Mutating an antibody Fv against a phage protein

The target is a phage protein: MKRNRLSEVEKAVLATLKKGCANATTGGEIATITGYAPRLISSAISNLVIRHGVPIIGARVGIRNGYYIAETREELLEGLVSLKNQVKNEQKRLDVLMSIEDVTAYEKTLERG

The starting Fv, numbered sequentially along each chain: VH: QVQLQQSDAELVKPGASVKISCKASGYDITDYFIHWAKQKPEQGLEWIGYIEPEEGKTKYNEKFKGKATLTADKSSSTAYMQLNSLTSEDSAVYFCKRGIPSHWGQGTTLTVSS VL: DIQMTQSPASLSVSVGETVTITCRASENKGYLLAWYQQKQGKSPQLLVYAANILHDGVPSRFSGSGSGTQYSLKINSLQSEDFGSYYCQHIGSDNHTFGGGTRLEIK

Predicted complex (target, then binder):
Amino acid sequence: MKRNRLSEVEKAVLATLKKGCANATTGGEIATITGYAPRLISSAISNLVIRHGVPIIGARVGIRNGYYIAETREELLEGLVSLKNQVKNEQKRLDVLMSIEDVTAYEKTLERG
Amino acid sequence: QVQLQQSDAELVKPGASVKISCKASGYDITDYFIHWAKQKPEQGLEWIGYIEPEEGKTKYNEKFKGKATLTADKSSSTAYMQLNSLTSEDSAVYFCKRGIPSHWGQGTTLTVSS
Amino acid sequence: DIQMTQSPASLSVSVGETVTITCRASENKGYLLAWYQQKQGKSPQLLVYAANILHDGVPSRFSGSGSGTQYSLKINSLQSEDFGSYYCQHIGSDNHTFGGGTRLEIK
């Protein structure tokens, strides 16, 4: 059985997170506690999810502002609604940009000076 | 290697101000907060506050508001702590350290003597 | 503000013994607890962070435990280089409070 190795930054960030949406830890609290710059924290959270499978949810829908570890699949799915919508919107933007053949074509359709 | 090199010991008179430096090497100072702590002889440690060097955000232990001012110069990779209106109660060793995992400076001894 | 009560304040023990140092937080409002070792005339050195994560290079005879308001540092099979002072630090969003320290002396 193989075990994922966490970096010291990842271990420290993970230690600041609690289970359940009611126990979210804000990015500012994580920064204050660990002493890491915000971008280092964002990178660590991304790696914890993508490389290590930790079910970290950002509270994007206004229930709690911050990060928490989901305890159940229902809590995980509830927490993913905002992320799903963000991905959808970014995919729409990418699809439009990829379809552009003439990068100046918009100039003909916009009424400007 | 991560290293925090502090300025030399200071002997000053009551009422003066002092500025202690903490030069970081071996890492990008903007990746970590710099904390400061006070230790009086044969006593414990007290947390003074921190500075985030990228944008200069600070937080102070309430006990040290008005006493200590924290600054950083990211171009020289150096954090500073200024102590004002010195009294004999400010005589101590002062340490800088970065966040977890902690690395500590060697300490700067401040002696306030009339 | 969170108060940290560290005990014992001092301890006289022999090489080979097992030692436990404790810290009690007045409230459960912190996220991390760290343990430091400080030799006389030197800077503190990190031993344990996040209550139970051993810092790289620290001998495995050191271990941390606890959660909430109660935390312990355990030193198994004490070695001569382990004598010195030990401090806990409760790391919260508002304050980063140190314990009063434990002086560990050779008997």

All structures and binding changes here are computed predictions, unconfirmed by measurement.

The first candidate combines VL Y49R and H55F. Framework residue Tyr49 and CDR-L2 residue His55 both hydrogen-bond to target Glu8, and Tyr49 also lies against Glu8 and Ala12. How do these mutations alter the interaction? Result: It is predicted to be greatly diminished. No reliable bound arrangement emerges. Disturbing both partners of Glu8 may be too much, even with a positive charge on offer, but the effects cannot be separated.

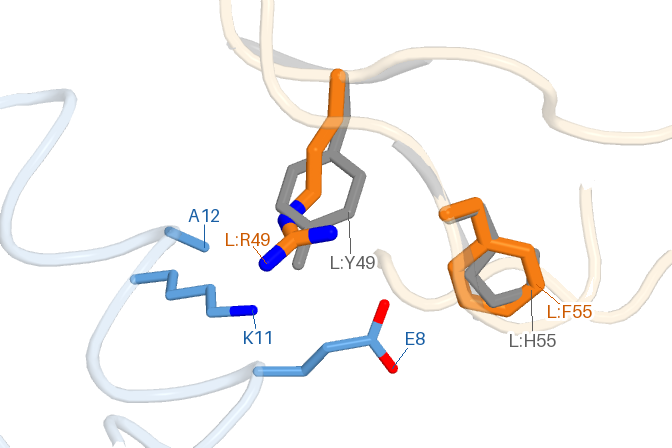
VL Y49R and H55F, overlaid on the earlier pose near target Glu8, Lys11 and Ala12, with old side chains gray, new ones orange and target residues blue. The close-ups each come from a single predicted structure, whose polar contacts are dashed; a bond that most other predictions lack is treated as absent in the text.

VH Phe33, in CDR-H1, rests on target Ala31 and Gly35 and shares a backbone hydrogen bond with Gly35. Does F33E strengthen, weaken or preserve binding? Result: It weakens binding sharply, by this estimate. The Fv cannot be placed with confidence. A carboxylate probably suits this uncharged patch poorly.

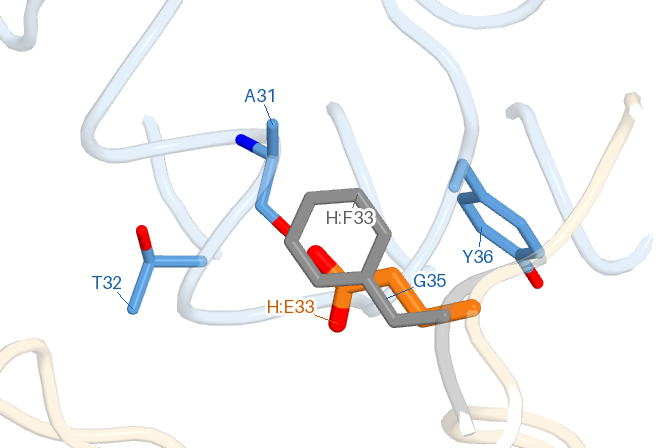
VH F33E beside target Ala31, Thr32, Gly35 and Tyr36.

VL Gly30, in CDR-L1, makes no lasting contact with the target. Is G30V likely to make the binder stickier? Result: Yes, it is predicted to be stickier, and this candidate becomes the template. Val30 also stays clear, while VL Asp56 gains a salt bridge with target Arg5. Valine may restrict the loop's flexibility, though the contacts offer no direct explanation.

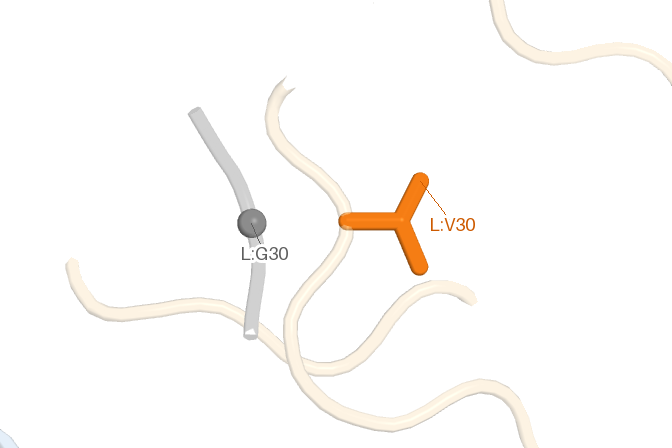
VL G30V, with no target residue close enough to draw.

In this template, VH Phe33 touches target Tyr36 as well as Ala31 and Gly35. Does the F33I candidate bind more or less avidly? Result: Far less avidly, the prediction says. There is no dependable model of the complex. Greasiness alone seems insufficient here, and branched isoleucine may fit poorly where a flat ring lay.

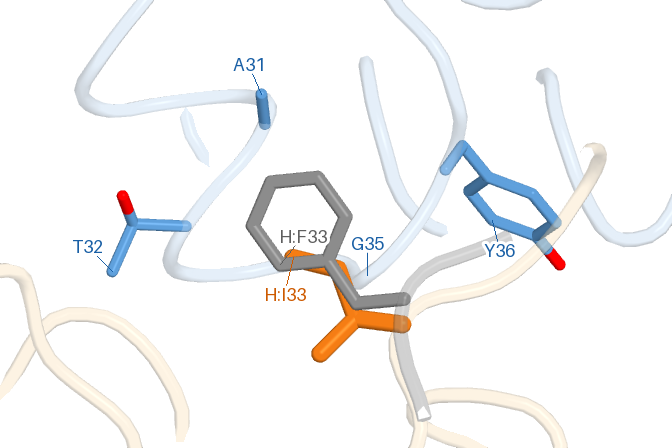
VH F33I near target Ala31, Thr32, Gly35 and Tyr36.

VH Ile100, in CDR-H3, makes backbone hydrogen bonds with target Thr34 and Tyr36. Does I100Q help, hurt or make no difference? Result: It hurts predicted binding badly. Those bonds survive, but VH Tyr32 loses target Leu40, VL Tyr49 stops nestling against Glu8, and VL Ile53 leaves Lys11. A polar amide here may unsettle the surrounding fit.

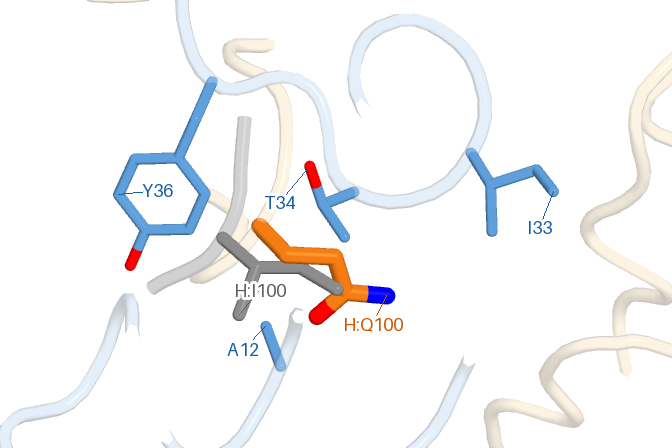
VH I100Q among target Ala12, Ile33, Thr34 and Tyr36.

VL Ala50, in CDR-L2, just grazes target Ala15. Would A50Y be a gain or a loss? Result: A large predicted loss. The tyrosine reaches target Lys11, Ala12 and Ala15, and contacts appear elsewhere with Glu29, Ile33 and Arg39. Yet the same packing lost with VH I100Q disappears again. The bulky ring probably props the Fv away from its earlier seat.

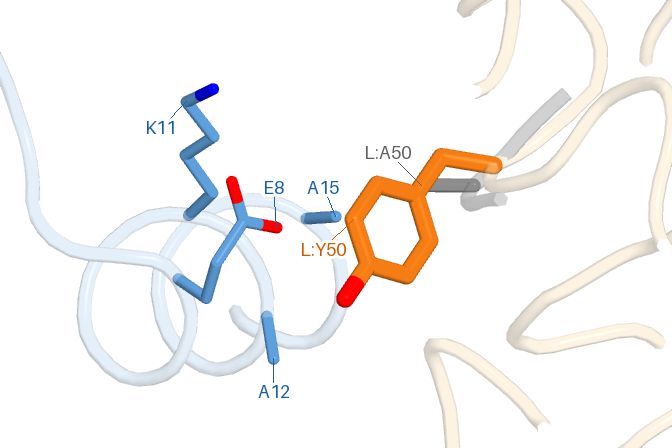
VL A50Y facing target Glu8, Lys11, Ala12 and Ala15.

The next candidate pairs VH F33N with VL S93A. Phe33 covers target Ala31, Gly35 and Tyr36, while Ser93, in CDR-L3, skims Glu29, Thr32 and Ile33. What happens to the interaction? Result: It is greatly diminished in the model. Asn33 keeps only Gly35, backbone bond included. VL Ala93 settles against target Glu29, and VL His96 against Thr32. Losing the ring may contribute, but neither mutation is tested alone.

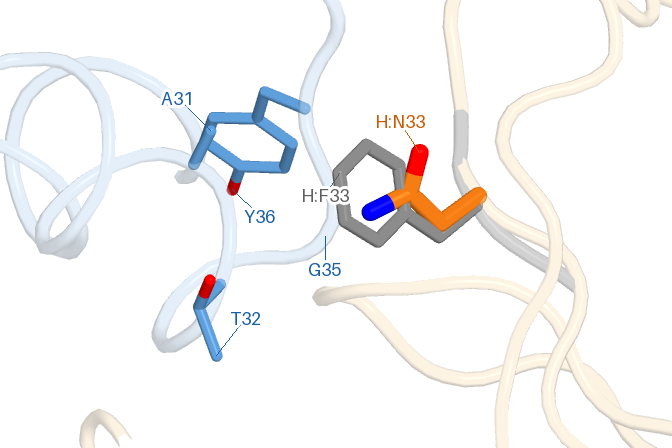
VH F33N next to target Ala31, Thr32, Gly35 and Tyr36.

VH Ile29, in CDR-H1, has no consistent target contact. What is the best estimate for I29F: stronger, weaker or preserved binding? Result: Stronger, by this estimate, and the mutation joins the template. Phe29 does not engage the target either, but VH Ile100 now leans on target Tyr36. This position usually faces into the antibody, so the ring may support the binding loops from behind.

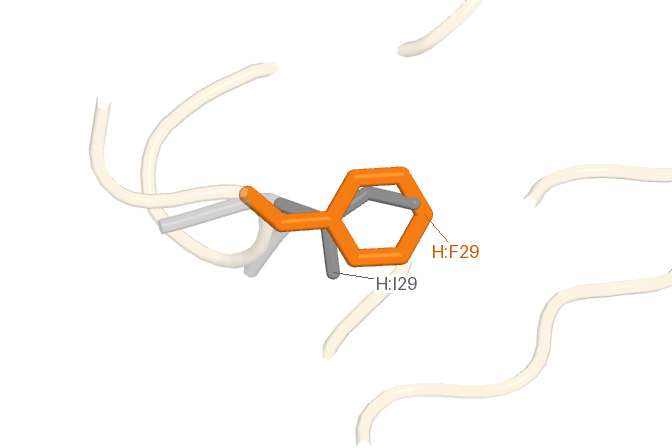
VH I29F, with no target residue within drawing range.

VH Pro101, in CDR-H3, sits against target Glu8. Is P101K likely to make the binder stickier? Result: No, it is predicted to be much less sticky. Lys101 forms a salt bridge with Glu8, and VH Glu54 replaces VH Asp28 in pairing with target Arg39. Among other shifts, VH Tyr32 loses target Leu40 and VH Ile100 loses Ala12. Proline's hold on the loop shape may be worth more than the new charge pair.

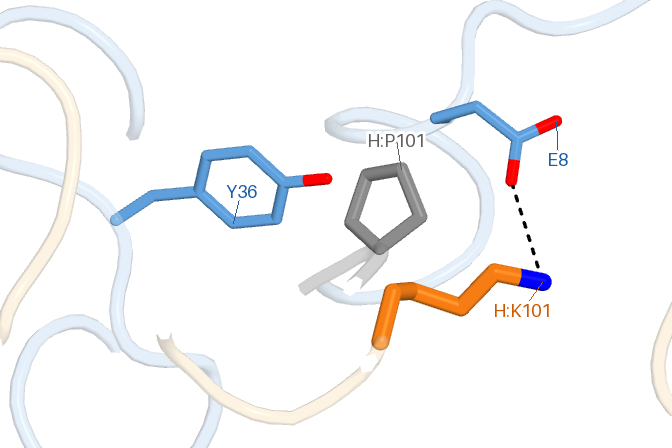
VH P101K with target Glu8 and Tyr36.

VH D31E and Y32G come together in CDR-H1. Asp31 has a salt bridge to target Arg39 and a backbone bond to Ala37, and Tyr32 lies against Tyr36 and Leu40. Is binding more or less avid than the template's? Result: Much less avid, as modelled. Glu31 keeps the backbone bond and reaches Leu40 but loses the salt bridge, while Gly32 hardly meets the target. VH Phe33 also loses target Tyr36. Either the missing ring or the missing charge pair could be responsible.

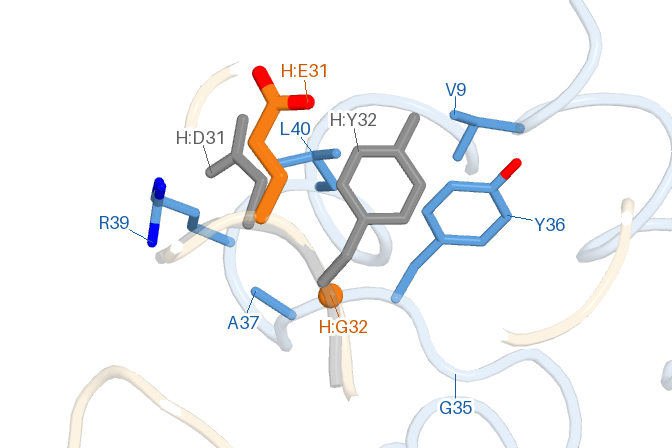
VH D31E and Y32G near target Val9, Gly35, Tyr36, Ala37, Arg39 and Leu40.

VL Gly92, in CDR-L3, brushes target Thr32 and Ile33. Does G92S rate as helpful, harmful or neutral? Result: About neutral in the prediction, so the template stays. Ser92 only skims Ile33, while VH Phe33 picks up target Thr32 and VL Ser93 picks up Glu29. This edge seems to have room for a small side chain.

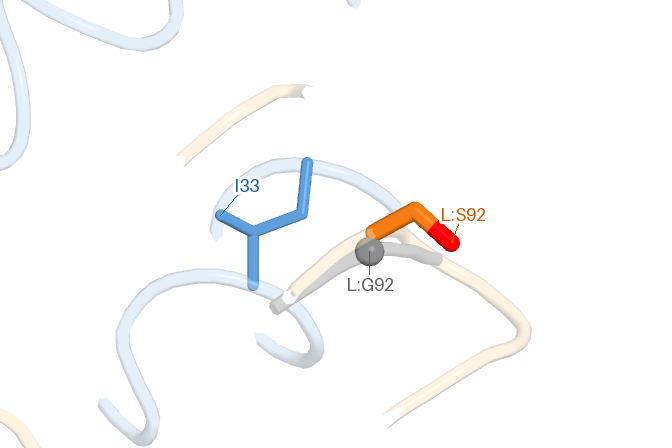
VL G92S beside target Ile33.

VH F33N now comes with VL L32M. Phe33 covers target Ala31, Gly35 and Tyr36, and Leu32, in CDR-L1, touches Ala15 and Ile33. Would the pair be a gain or a loss? Result: Neither, by prediction, and the template is retained. Asn33 again holds only Gly35, and Met32 only Ile33. The contacts do not explain why this fares so differently from the earlier F33N candidate. Both the partner mutation and the template differ, and the ring is apparently dispensable in some settings.

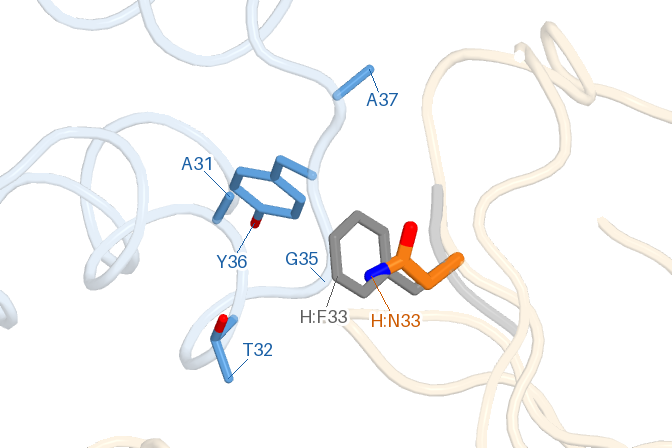
VH F33N alongside target Ala31, Thr32, Gly35, Tyr36 and Ala37.

How does VH F33L, replacing that same ring over target Ala31, Gly35 and Tyr36, alter the interaction? Result: The predicted interaction is greatly diminished. Leu33 keeps Gly35 and the backbone bond but loses Ala31 and Tyr36. Reduced coverage is a plausible cost, though an incomplete explanation, since asparagine gives up the same contacts in a candidate that holds level.

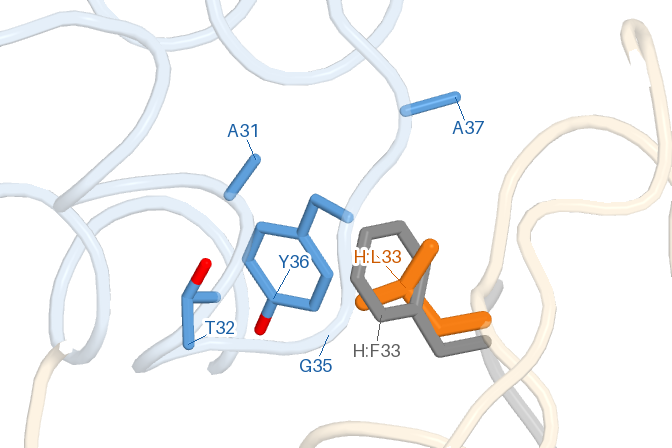
VH F33L by target Ala31, Thr32, Gly35, Tyr36 and Ala37.

Another candidate combines VH Y32L and I100H. Tyr32 touches target Tyr36 and Leu40, while Ile100 touches Ala12 and Tyr36 and makes its backbone bonds. Is binding strengthened, weakened or preserved? Result: Weakened, by this estimate. Leu32 loses Leu40. His100 keeps the old contacts and adds a hydrogen bond to target Glu8, but VL Tyr49 loses its hold on that residue. The new bond may merely displace an old one, though either mutation could carry the cost.

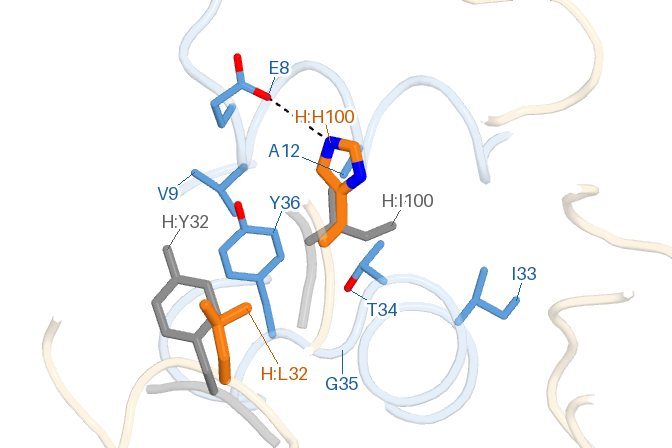
VH Y32L and I100H around target Glu8, Val9, Ala12 and Ile33 through Tyr36.

VL Y31N and L32F change neighbors in CDR-L1. Both old residues touch target Ile33, and Leu32 also meets Ala15. Is the pair likely to make the binder stickier? Result: Yes, it is predicted to be stickier, and this candidate becomes the template. Asn31 retains Ile33, while Phe32 spreads across Ala12, Ala15, Thr16 and Ile33. A broad ring plausibly suits this largely nonpolar surface between helices, although the credit belongs to the pair.

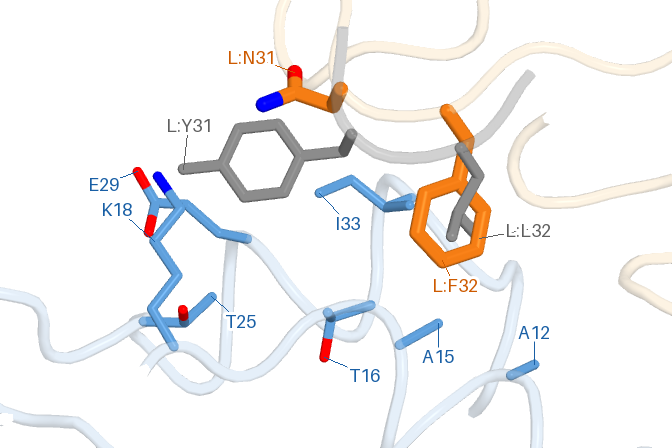
VL Y31N and L32F near target Ala12, Ala15, Thr16, Glu29 and Ile33.

VL His55 hydrogen-bonds to target Glu8, and VL Ser93 lightly touches Thr32. Does a candidate with H55R and S93V bind more or less avidly? Result: About equally avidly in the model, leaving the template unchanged. Arg55 makes only faint contact with Glu8, and VL Tyr49 no longer rests against it. Val93 meets target Glu29, and VL Asp56 forms a salt bridge with Lys11. The gains and losses may cancel.

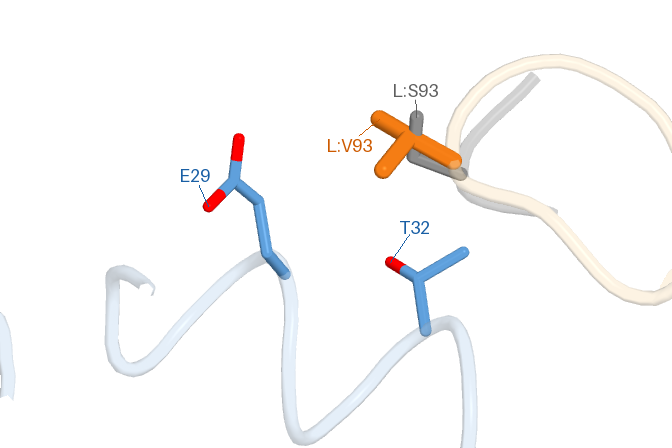
VL S93V near target Glu29 and Thr32.

VL Ile91, in CDR-L3, presses against target Ile33. Does I91V help, hurt or leave things level? Result: It is predicted to be about neutral and is not carried forward. Val91 keeps the contact, and VL Ser93 gains one with target Glu29. The shorter nonpolar side chain appears sufficient.

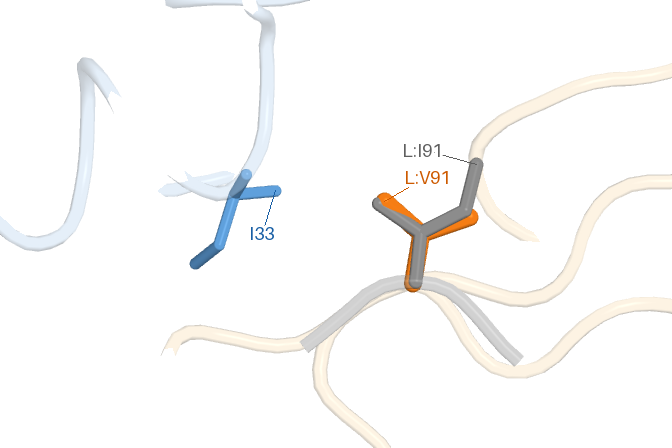
VL I91V against target Ile33.

VH Ile100 lies against target Tyr36 and makes backbone bonds with Thr34 and Tyr36. Would I100L be a gain or a loss? Result: Neither, according to the prediction, so isoleucine stays. Leu100 preserves these contacts and adds target Ala12. Compared with glutamine, this suggests that nonpolar character matters more than exact branching.

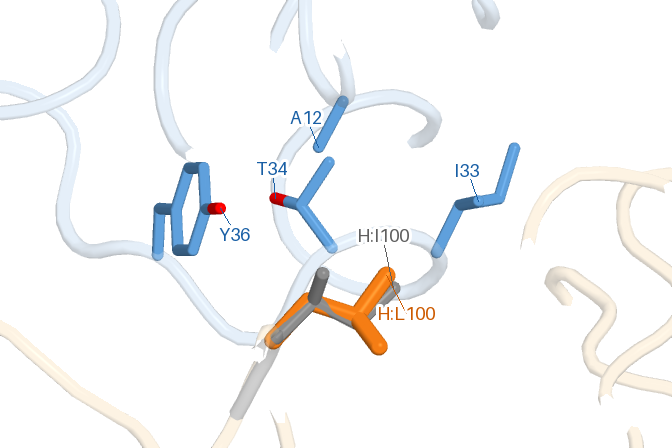
VH I100L among target Ala12, Ile33, Thr34 and Tyr36.

The best design overall carries VH I29F with VL G30V, Y31N and L32F. It is predicted to bind far better than the starting Fv, with a confidently modelled interface.

Its sequence is: VH: QVQLQQSDAELVKPGASVKISCKASGYDFTDYFIHWAKQKPEQGLEWIGYIEPEEGKTKYNEKFKGKATLTADKSSSTAYMQLNSLTSEDSAVYFCKRGIPSHWGQGTTLTVSS VL: DIQMTQSPASLSVSVGETVTITCRASENKVNFLAWYQQKQGKSPQLLVYAANILHDGVPSRFSGSGSGTQYSLKINSLQSEDFGSYYCQHIGSDNHTFGGGTRLEIK

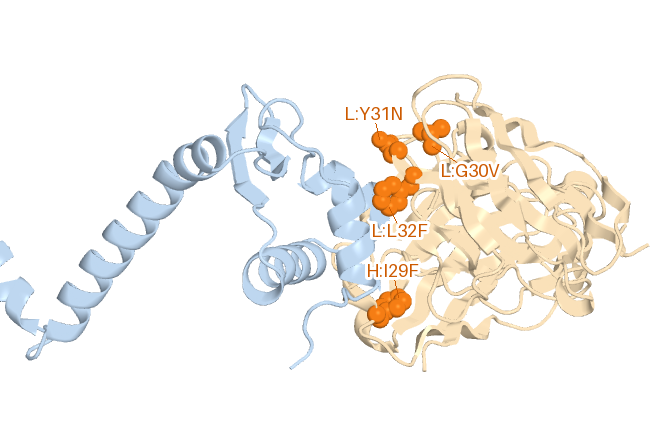
The final complex, with the target pale blue, the binder pale orange and side chains that differ from the start shown as orange spheres.

The predictions favor a binder that grips the target's Thr34 to Ala37 stretch through backbone hydrogen bonds from VH Asp31, Phe33 and Ile100. Around those bonds they favor aromatic rings at VH 32 and 33, isoleucine or leucine at VH 100, and proline at VH 101. Phenylalanine is the safest choice at VH 33, although asparagine is tolerated in one combination. In the final model, VH Asp28 and Asp31 pair with target Arg39, VH Tyr50 hydrogen-bonds to Thr32, and VL Tyr49 and His55 hydrogen-bond to Glu8.

On the target's helices, the predictions favor nonpolar cover from VL Phe32, introduced with Asn31, and from isoleucine or valine at VL 91. VH Phe29 and VL Val30 improve predicted binding without steady target contact. The models argue against bulk at VL 50, glutamate or branched aliphatic residues at VH 33, glutamine at VH 100, and new bonds to target Glu8 that come at the expense of the existing fit.